# A nanobody against the helical face of a nodulation protein

The surface this nanobody covers is formed by two helices of a nodulation protein from the Sinorhizobium/Ensifer group. Alanines, leucines and isoleucines make a nonpolar strip, bordered by several acidic side chains, a tyrosine and an arginine. All structures and binding effects here are predicted by computation, and none is an experimental result.

Target sequence: MALPQYRKQLLSLKSPQLDDLFEAYALVAEALETLNMQVPEQPERLAEYRDICASIQTEVLSLLRECNGA

Starting nanobody: EVQLVESGGGLVQPGGSLRLSCAASGFPLKYLYMSWVRQAPGKGLEWIGRITSSGSTAYNPSLESLVTISRDNSKNTLYLQMNSLRAEDTATYYCARSSGYSSDSGIDGLDYWGQGTTVTVSS

Computed backbone of the complex, before any changes:
């Protein structure tokens, strides 16, 4: 597969699905920063938000793989 | 763009049940805390409950026996099931999205609200 075809798939994936994921990621990442500064610490919520960020990243990678299935 | 659209309101008789829907767009609701809030005519806002990203729910203790929050992530839709409805449950019902860094209960930190759906409990 040529790199130009991969670039086209990346550009087409910068569409509503990726925008939606980035909307959620921005909110969760900001919440994670806020929780790191709170007293008393909330380790269960911190772990949850770290897990959510990782899940969003995994979903982004999955979308990219689906477009590259040539 | 972010949208929350509530539906399913209407006229219901006392003792009846109703399920409200909140269709979300512009973000995947499964990653954020989501809440239901209501406002009876001439009254203030009353927090009903919320669901976390993991699916855990918490409710206003005065309403806990009457309501159930659920969601369908494949439809990006939040639900509120209400049972044993009474006249005092007449209100506009809103779904709202948490900004994620506020308290996990109450109305503080709800950054986006739908337009609401009206439920009237009347014989």
């Amino acid at each position: 597969m040529a790199l130009p075809q991969y670039r086209k798939q990346l550009l087409s994936l910068k569409s509503p699905q990726l925008d939606d994921l980035f909307e959620a990621y921005a909110l969760v990442a900001e919440a994670l920063e806020t929780l790191n500064m709170q007293v008393p610490e909330q380790p269960e919520r911190l772990a949850e938000y770290r897990d959510i960020c990782a899940s969003i990243q995994t979903e982004v990678l999955s979308l990219l793989r689906e477009c590259n299935g040539a | 763009e972010v949208q929350l659209v509530e539906s399913g309101g209407g006229l219901v008789q006392p003792g009846g049940s109703l399920r409200l829907s909140c269709a979300a767009s512009g973000f995947p609701l499964k990653y954020l805390y989501m809440s239901w809030v209501r406002q009876a005519p001439g009254k203030g806002l009353e927090w009903i409950g919320r669901i976390t990203s993991s699916g855990s729910t918490a409710y206003n203790p005065s309403l806990e026996s009457l309501v159930t929050i659920s969601r369908d992530n494949s439809k990006n839709t939040l639900y509120l099931q209400m049972n044993s409805l009474r006249a005092e449950d007449t209100a506009t019902y809103y779904c709202a999205r948490s900004s994620g860094y506020s308290s996990d209960s109450g109305i503080d930190g709800l950054d986006y609200w739908g337009q609401g759906t009206t439920v009237t409990v009347s014989s």

Numbering runs sequentially along each chain, without an antibody scheme. Each round makes its swaps in the parent sequence, the best design up to that point.

## CDR1 and CDR3 across the helices

Round 1 puts methionine in place of both Leu32, which rests against target Leu27, and Gly100, whose backbone hydrogen-bonds to target Tyr49. Predicted affinity falls. Met32 adds contact with target Ala24, and Met100 with target Arg45, but the binder's Val2 and Phe27 leave target Glu23, and its Arg97 leaves target Leu27. Those losses may outweigh the local gains.

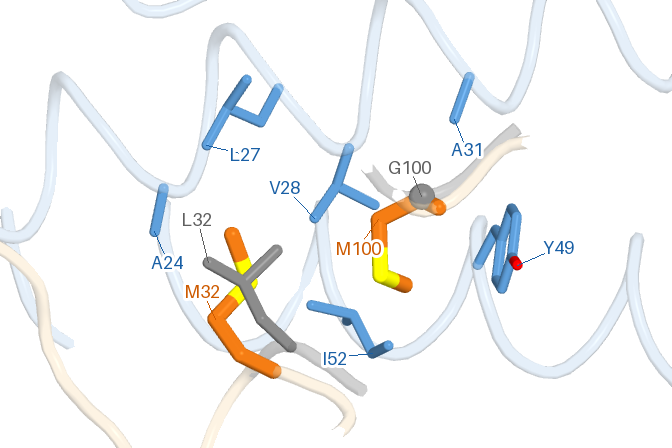
Methionines in place of Leu32 and Gly100 near target Leu27 and Tyr49, with old side chains gray, new ones orange and target residues blue. These views use one predicted model apiece and draw its polar contacts as dashes; the discussion ignores those that don't recur across predictions.

Round 2 tries tyrosine in place of Leu32, beside target Leu27, and aspartate in place of Tyr33, which lies against target Glu48 and Tyr49 and hydrogen-bonds to the glutamate. The variant scores below the parent sequence. It has no reliable placement, though an acid facing target Glu48 is a plausible liability.

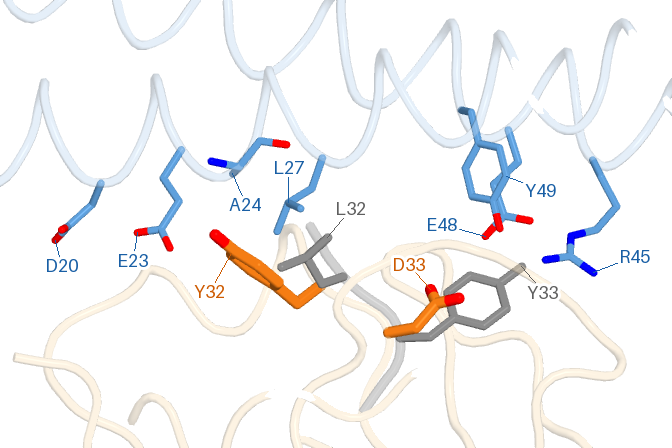
Tyrosine in place of Leu32 and aspartate in place of Tyr33, with target Leu27, Glu48 and Tyr49.

In round 3, aspartate in place of Tyr33 comes with isoleucine in place of Gly100, changing two neighbors of target Tyr49. Again predicted affinity falls, and the binding geometry is uncertain. Either losing the ring or stiffening the loop with a branched residue could be responsible.

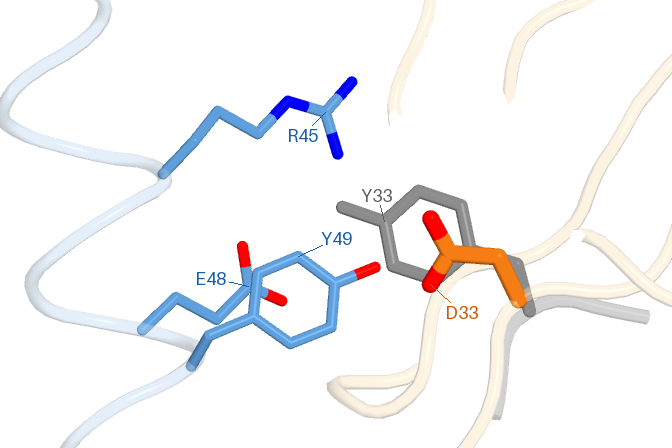
Aspartate in place of Tyr33, near target Arg45, Glu48 and Tyr49.

Round 4 puts leucine in place of Tyr31, threonine in place of Met34 and lysine in place of Gly100. Tyr31 sits among target Leu21, Ile52, Ser55 and Ile56 and hydrogen-bonds to target Glu59; Met34 has no lasting contact, and Gly100 bonds to target Tyr49. This design scores far below the parent sequence, with no dependable pose. Leucine offers neither a flat ring nor a hydroxyl, which may matter, but the swaps cannot be separated.

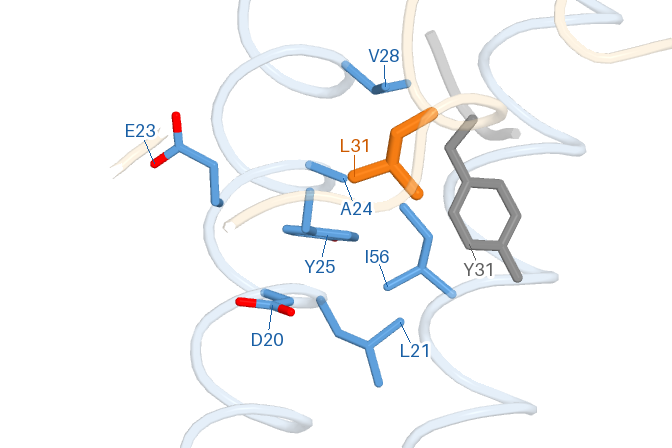
Leucine in place of Tyr31, overlaid on the parent's pose near target Leu21, Ala24 and Ile56.

## The charged borders

Round 5 brings aspartate in place of Arg97, which forms a salt bridge with target Glu23 and touches target Leu27, and glycine in place of Ser102, whose backbone bonds to target Arg45. Predicted affinity drops. No clear pose emerges, but reversing the charge beside a glutamate probably costs something, and glycine may loosen the loop.

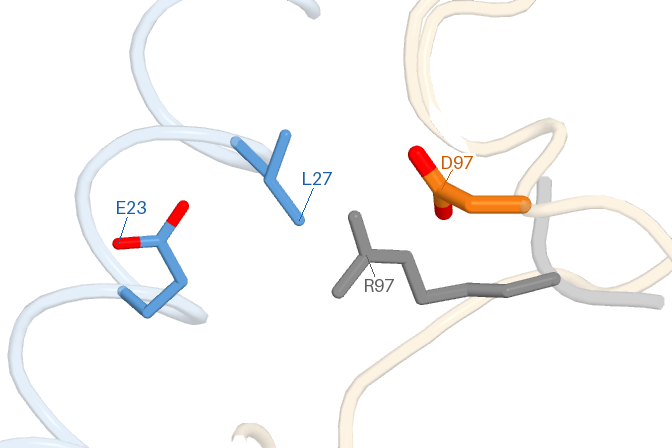
Aspartate in place of Arg97, with target Glu23 and Leu27.

Round 6 pairs aspartate in place of Tyr33, the partner of target Glu48 and Tyr49, with serine in place of Ala58, which has no regular contact. The pair scores below the parent sequence. Asp33 nevertheless makes a salt bridge to target Arg45 and a hydrogen bond to target Tyr49, and binder Ser102 gains a bond to that arginine; Ser58 stays unengaged. Polar contacts must pay for displacing water, so they may not make up for the ring's packing.

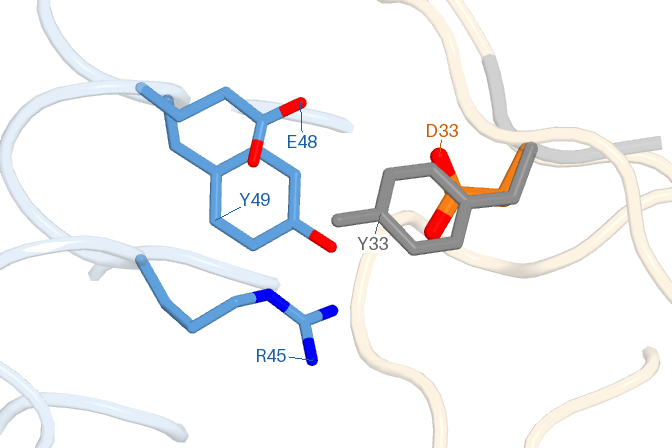
Aspartate in place of Tyr33, alongside target Arg45, Glu48 and Tyr49.

## The nonpolar strip and its rim

Round 7 places tryptophan in place of Pro28, which covers target Asp20, Leu21 and Ala24, and tyrosine in place of Gly100, at target Tyr49. Predicted affinity falls steeply. Without a trustworthy pose, crowding by the large rings is only a guess.

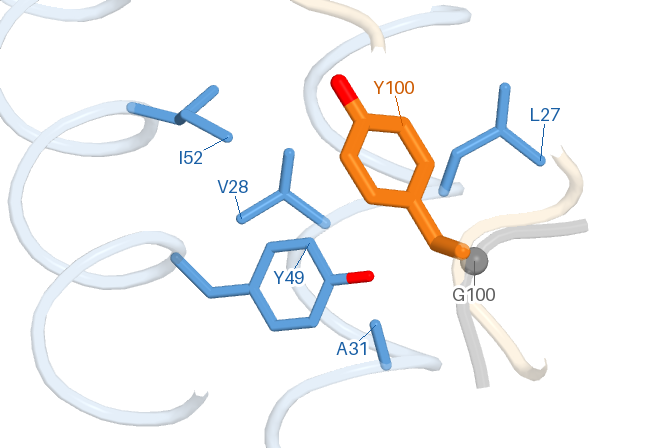
Tyrosine in place of Gly100, near target Val28, Tyr49 and Ile52.

For round 8, arginine goes in place of both Tyr31, on the patch around target Ile56, and Tyr101, which leans on target Ala31 and Thr34. The result scores far below the parent sequence and cannot be placed with confidence. Both sites offer largely nonpolar packing, probably a poor setting for a charge.

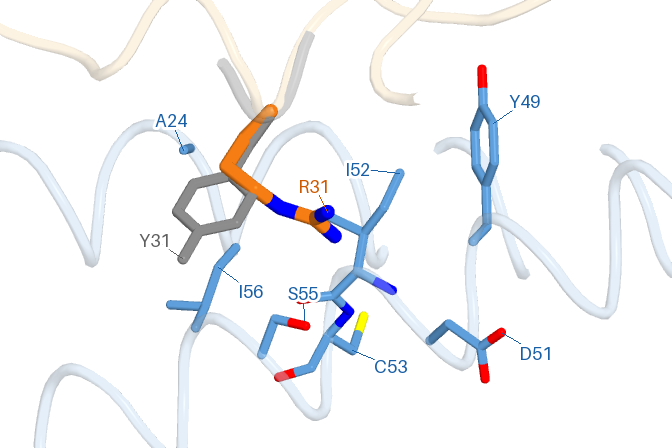
Arginine in place of Tyr31, overlaid on the parent's pose near target Ile52, Ser55 and Ile56.

Round 9 uses phenylalanine in place of both Arg97, the partner of target Glu23, and Asp111, which only grazes target Leu27. There is a large fall in predicted affinity, and the pose is unresolved. These positions flank CDR3 and often pair in antibodies, so the loop's support may suffer.

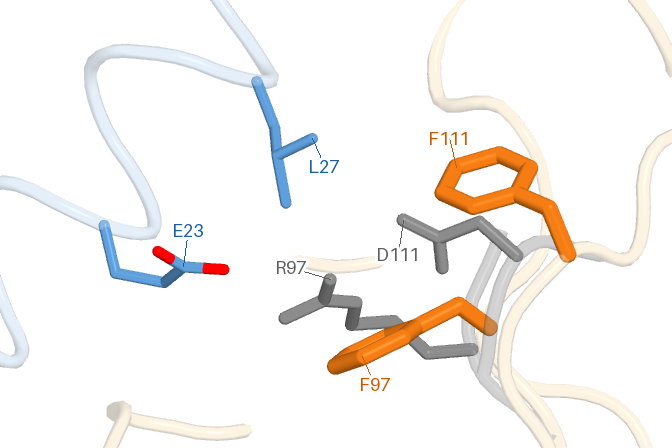
Phenylalanines in place of Arg97 and Asp111, overlaid on the parent's pose beside target Glu23 and Leu27.

Round 10 combines methionine in place of Gly100, bonded to target Tyr49, with proline in place of Ser103, which has no persistent contact. Predicted affinity rises, and both swaps enter the parent sequence. Met100 keeps the backbone bond while lying against target Val28 and Tyr49, and Pro103 meets target Arg45. A flexible nonpolar chain plausibly fills space between the helices while proline steadies the loop. Met100 also appeared in round 1, so its company evidently matters.

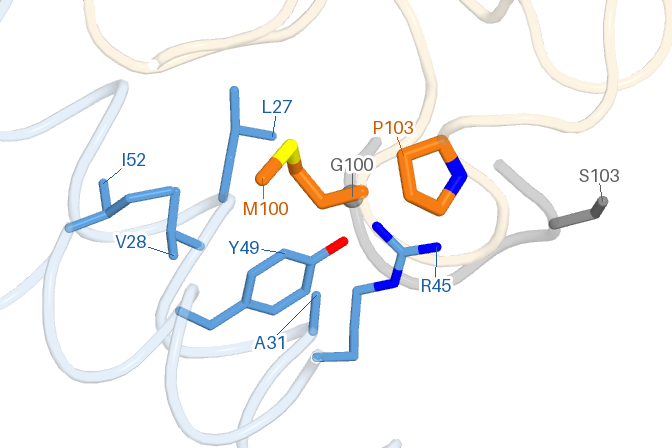
Methionine in place of Gly100 and proline in place of Ser103, with target Val28, Arg45 and Tyr49.

Round 11 has histidine in place of Pro28, methionine in place of Tyr31 and leucine in place of Tyr101. On the target, Pro28 now touches Asp20 and Ala24, Tyr31 holds its patch and Glu59, and Tyr101 covers Glu30, Ala31 and Thr34, hydrogen-bonding to Glu30. The variant scores far below the parent sequence. Its pose is uncertain, but disturbed CDR1 packing is a reasonable suspect.

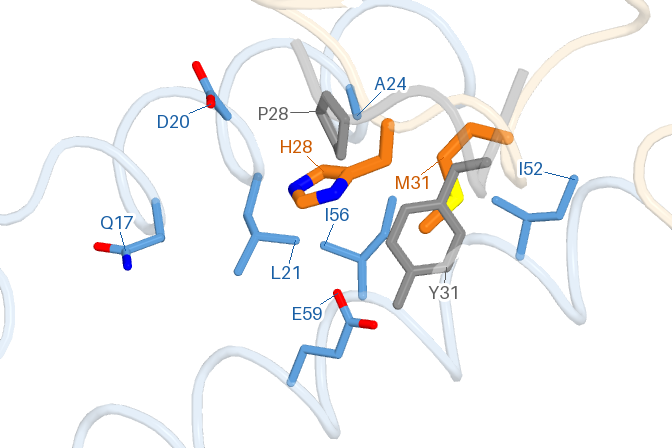
Histidine in place of Pro28 and methionine in place of Tyr31, near target Asp20, Leu21 and Ile56.

## The patch around target Ala31 and Thr34

Round 12 tests asparagine in place of Tyr101, which covers this patch, and glutamine in place of Asp104, which brushes target Arg45. Predicted affinity is essentially unchanged, and the parent sequence stays. Asn101 touches only target Ala31, and Gln104 remains marginal. Target Arg45 gains a backbone bond from binder Met100 but loses contact with binder Pro103. The ring at 101 thus seems dispensable.

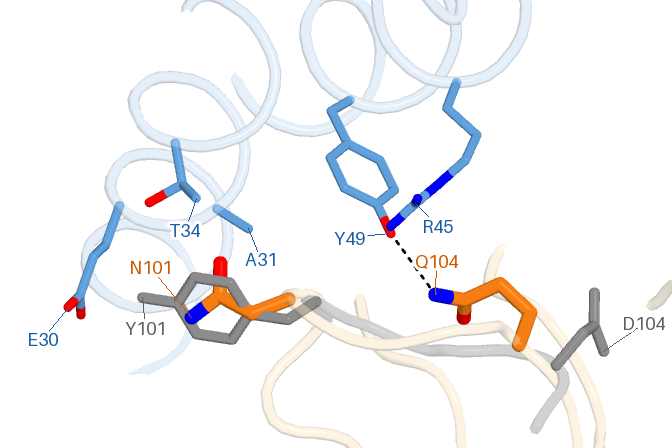
Asparagine in place of Tyr101 and glutamine in place of Asp104, with target Ala31, Thr34 and Arg45.

Round 13 sets tryptophan in place of Tyr101 on the same patch, tyrosine in place of Phe27, which skims target Asp20 and Glu23, and threonine in place of Arg97, now simply resting on target Leu27. Predicted affinity falls sharply, with no convincing pose. Tryptophan may be too bulky, or CDR3 may need arginine at its base.

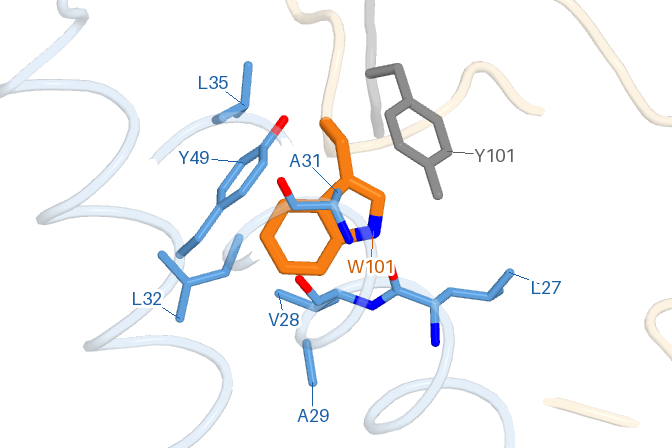
Tryptophan in place of Tyr101, overlaid on the parent's pose near target Ala31, Leu35 and Tyr49.

Round 14 introduces phenylalanine in place of Leu32, at target Leu27, serine in place of the noncontacting Ala58, and isoleucine in place of Tyr101, over target Glu30, Ala31 and Thr34. This scores above the parent sequence, and all three swaps carry forward. Phe32 spans target Ala24 and Leu27, while Ile101 retains target Ala31 and Thr34 but gives up the glutamate. Binder Tyr31 loses contact with target Leu21. The small alanines may leave room for snug nonpolar packing, though no single swap can take the credit.

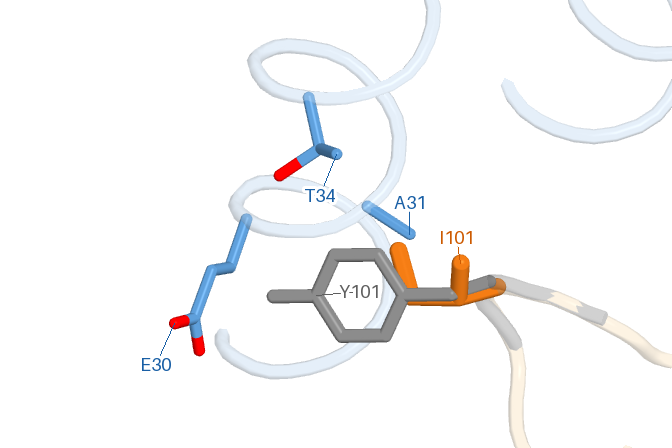
Isoleucine in place of Tyr101, with target Glu30, Ala31 and Thr34.

## The CDR3 loop and the CDR1 aromatics

Round 15 puts leucine in place of both Tyr31, still against target Ile52, Ser55 and Ile56 and bonded to target Glu59, and Arg97, now scarcely reaching target Leu27. Predicted affinity falls a long way, and the pose is unreliable. As in round 4, the missing ring and hydroxyl are suspects, along with a possible structural role for the arginine.

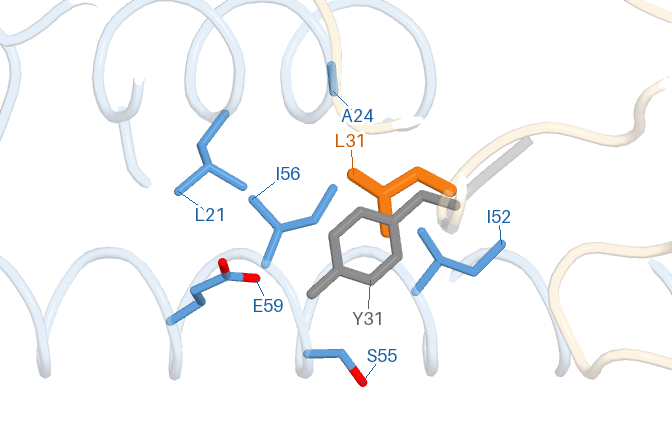
Leucine in place of Tyr31, overlaid on the parent's pose near target Ile52, Ile56 and Glu59.

Round 16 tries proline in place of Ser98 and aspartate in place of Ser105; neither serine has a sustained target contact. Predicted affinity rises, making this the parent sequence. The new residues also stay off the target, but binder Asp104 gains a salt bridge to target Arg45 and binder Ser53 meets target Ile52, while binder Met100 leaves target Val28. The benefit is presumably indirect, perhaps through the shape of CDR3.

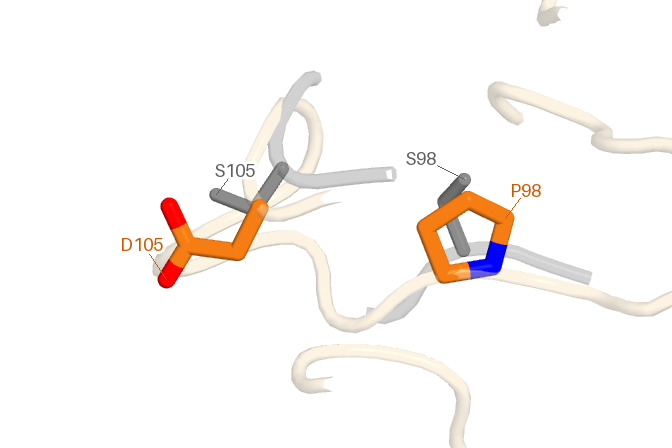
Proline in place of Ser98 and aspartate in place of Ser105, with no target residue near enough to draw.

Round 17 brings phenylalanine in place of Tyr31, lysine in place of Met100 and tyrosine in place of Ile101. Tyr31 again reaches target Leu21 and bonds to both target Glu59 and the backbone of target Ser55; Met100 holds target Tyr49, and Ile101 covers target Ala31 and Thr34. The design scores far below the parent sequence. Phe31 keeps the packing without the hydrogen bonds, Lys100 disengages, and Tyr101 shifts toward target Val28, Tyr49 and Ile52. Contacts with target Glu48 thin out, and the salt bridge to target Arg45 disappears. Both the lost hydroxyl and a charge displacing CDR3 could contribute.

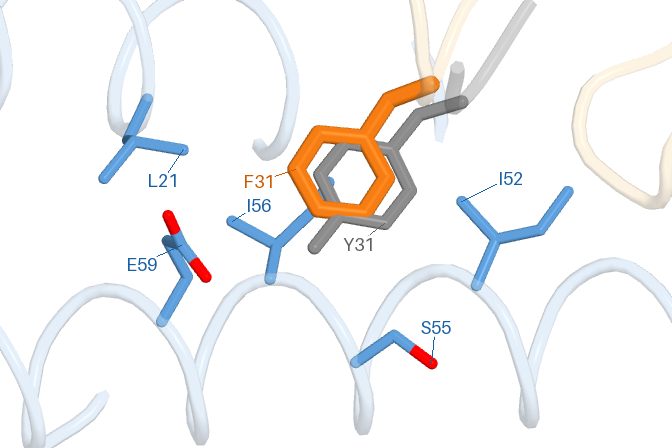
Phenylalanine in place of Tyr31, with target Leu21, Ser55, Ile56 and Glu59.

Round 18 repeats phenylalanine in place of Tyr31 and lysine in place of Met100, starting from the same contacts, and adds isoleucine in place of Tyr33, which touches and hydrogen-bonds to target Glu48. Predicted affinity falls heavily. There is no dependable pose to inspect, but removing both hydroxyls probably costs the bonds to the target's glutamates.

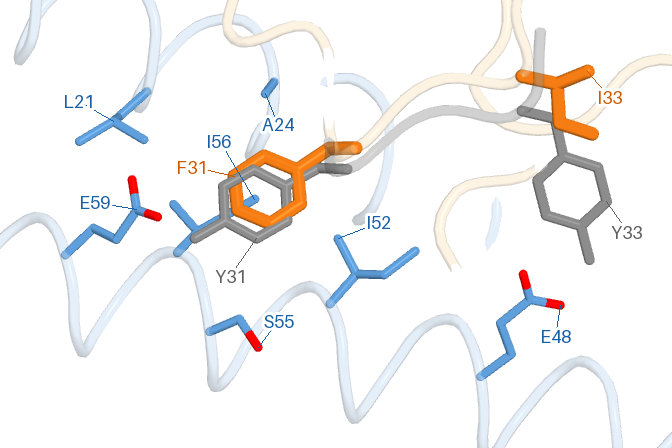
Phenylalanine in place of Tyr31 and isoleucine in place of Tyr33, near target Glu48, Ile52 and Glu59.

## The whole interface

The best design comes from round 16 and carries Phe32, Ser58, Pro98, Met100, Ile101, Pro103 and Asp105. Its predicted affinity is far above that of the starting nanobody, and its modelled interface is moderately confident.

Final sequence: EVQLVESGGGLVQPGGSLRLSCAASGFPLKYFYMSWVRQAPGKGLEWIGRITSSGSTSYNPSLESLVTISRDNSKNTLYLQMNSLRAEDTATYYCARPSMISPDDGIDGLDYWGQGTTVTVSS

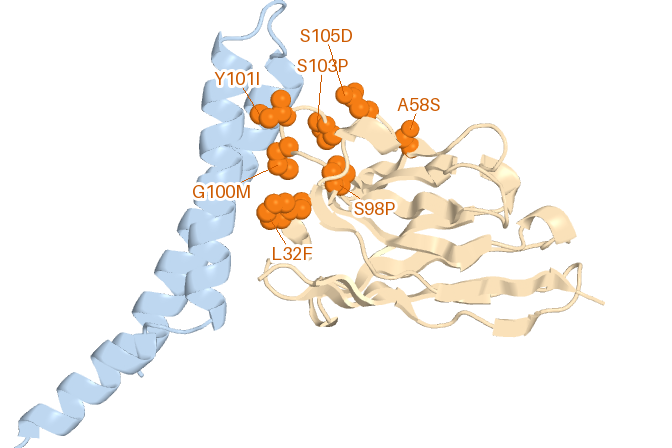
The final complex, with the target pale blue, the binder pale orange and side chains that differ from the start as orange spheres.

The predictions favor tyrosine at binder positions 31 and 33, combining packing with hydrogen bonds to target Glu59 and Glu48, respectively. Binder Lys30 and Ser53 engage those same glutamates. Along the nonpolar strip, the preferred binder has compact Pro28, aromatic Phe32, flexible Met100 and aliphatic Ile101, although position 101 tolerates some variety. At target Arg45, the favored proline-containing CDR3 supplies packing from Pro103 and a salt bridge from Asp104.

The predictions argue against replacing binder Tyr31, Tyr33 or Arg97, even though the arginine ends up with little direct contact. They also disfavor positive charge at binder positions 31, 100 and 101, and large rings at 28 and 100. Every swap was made alongside others, so these preferences are firmer for the combinations than for any one residue.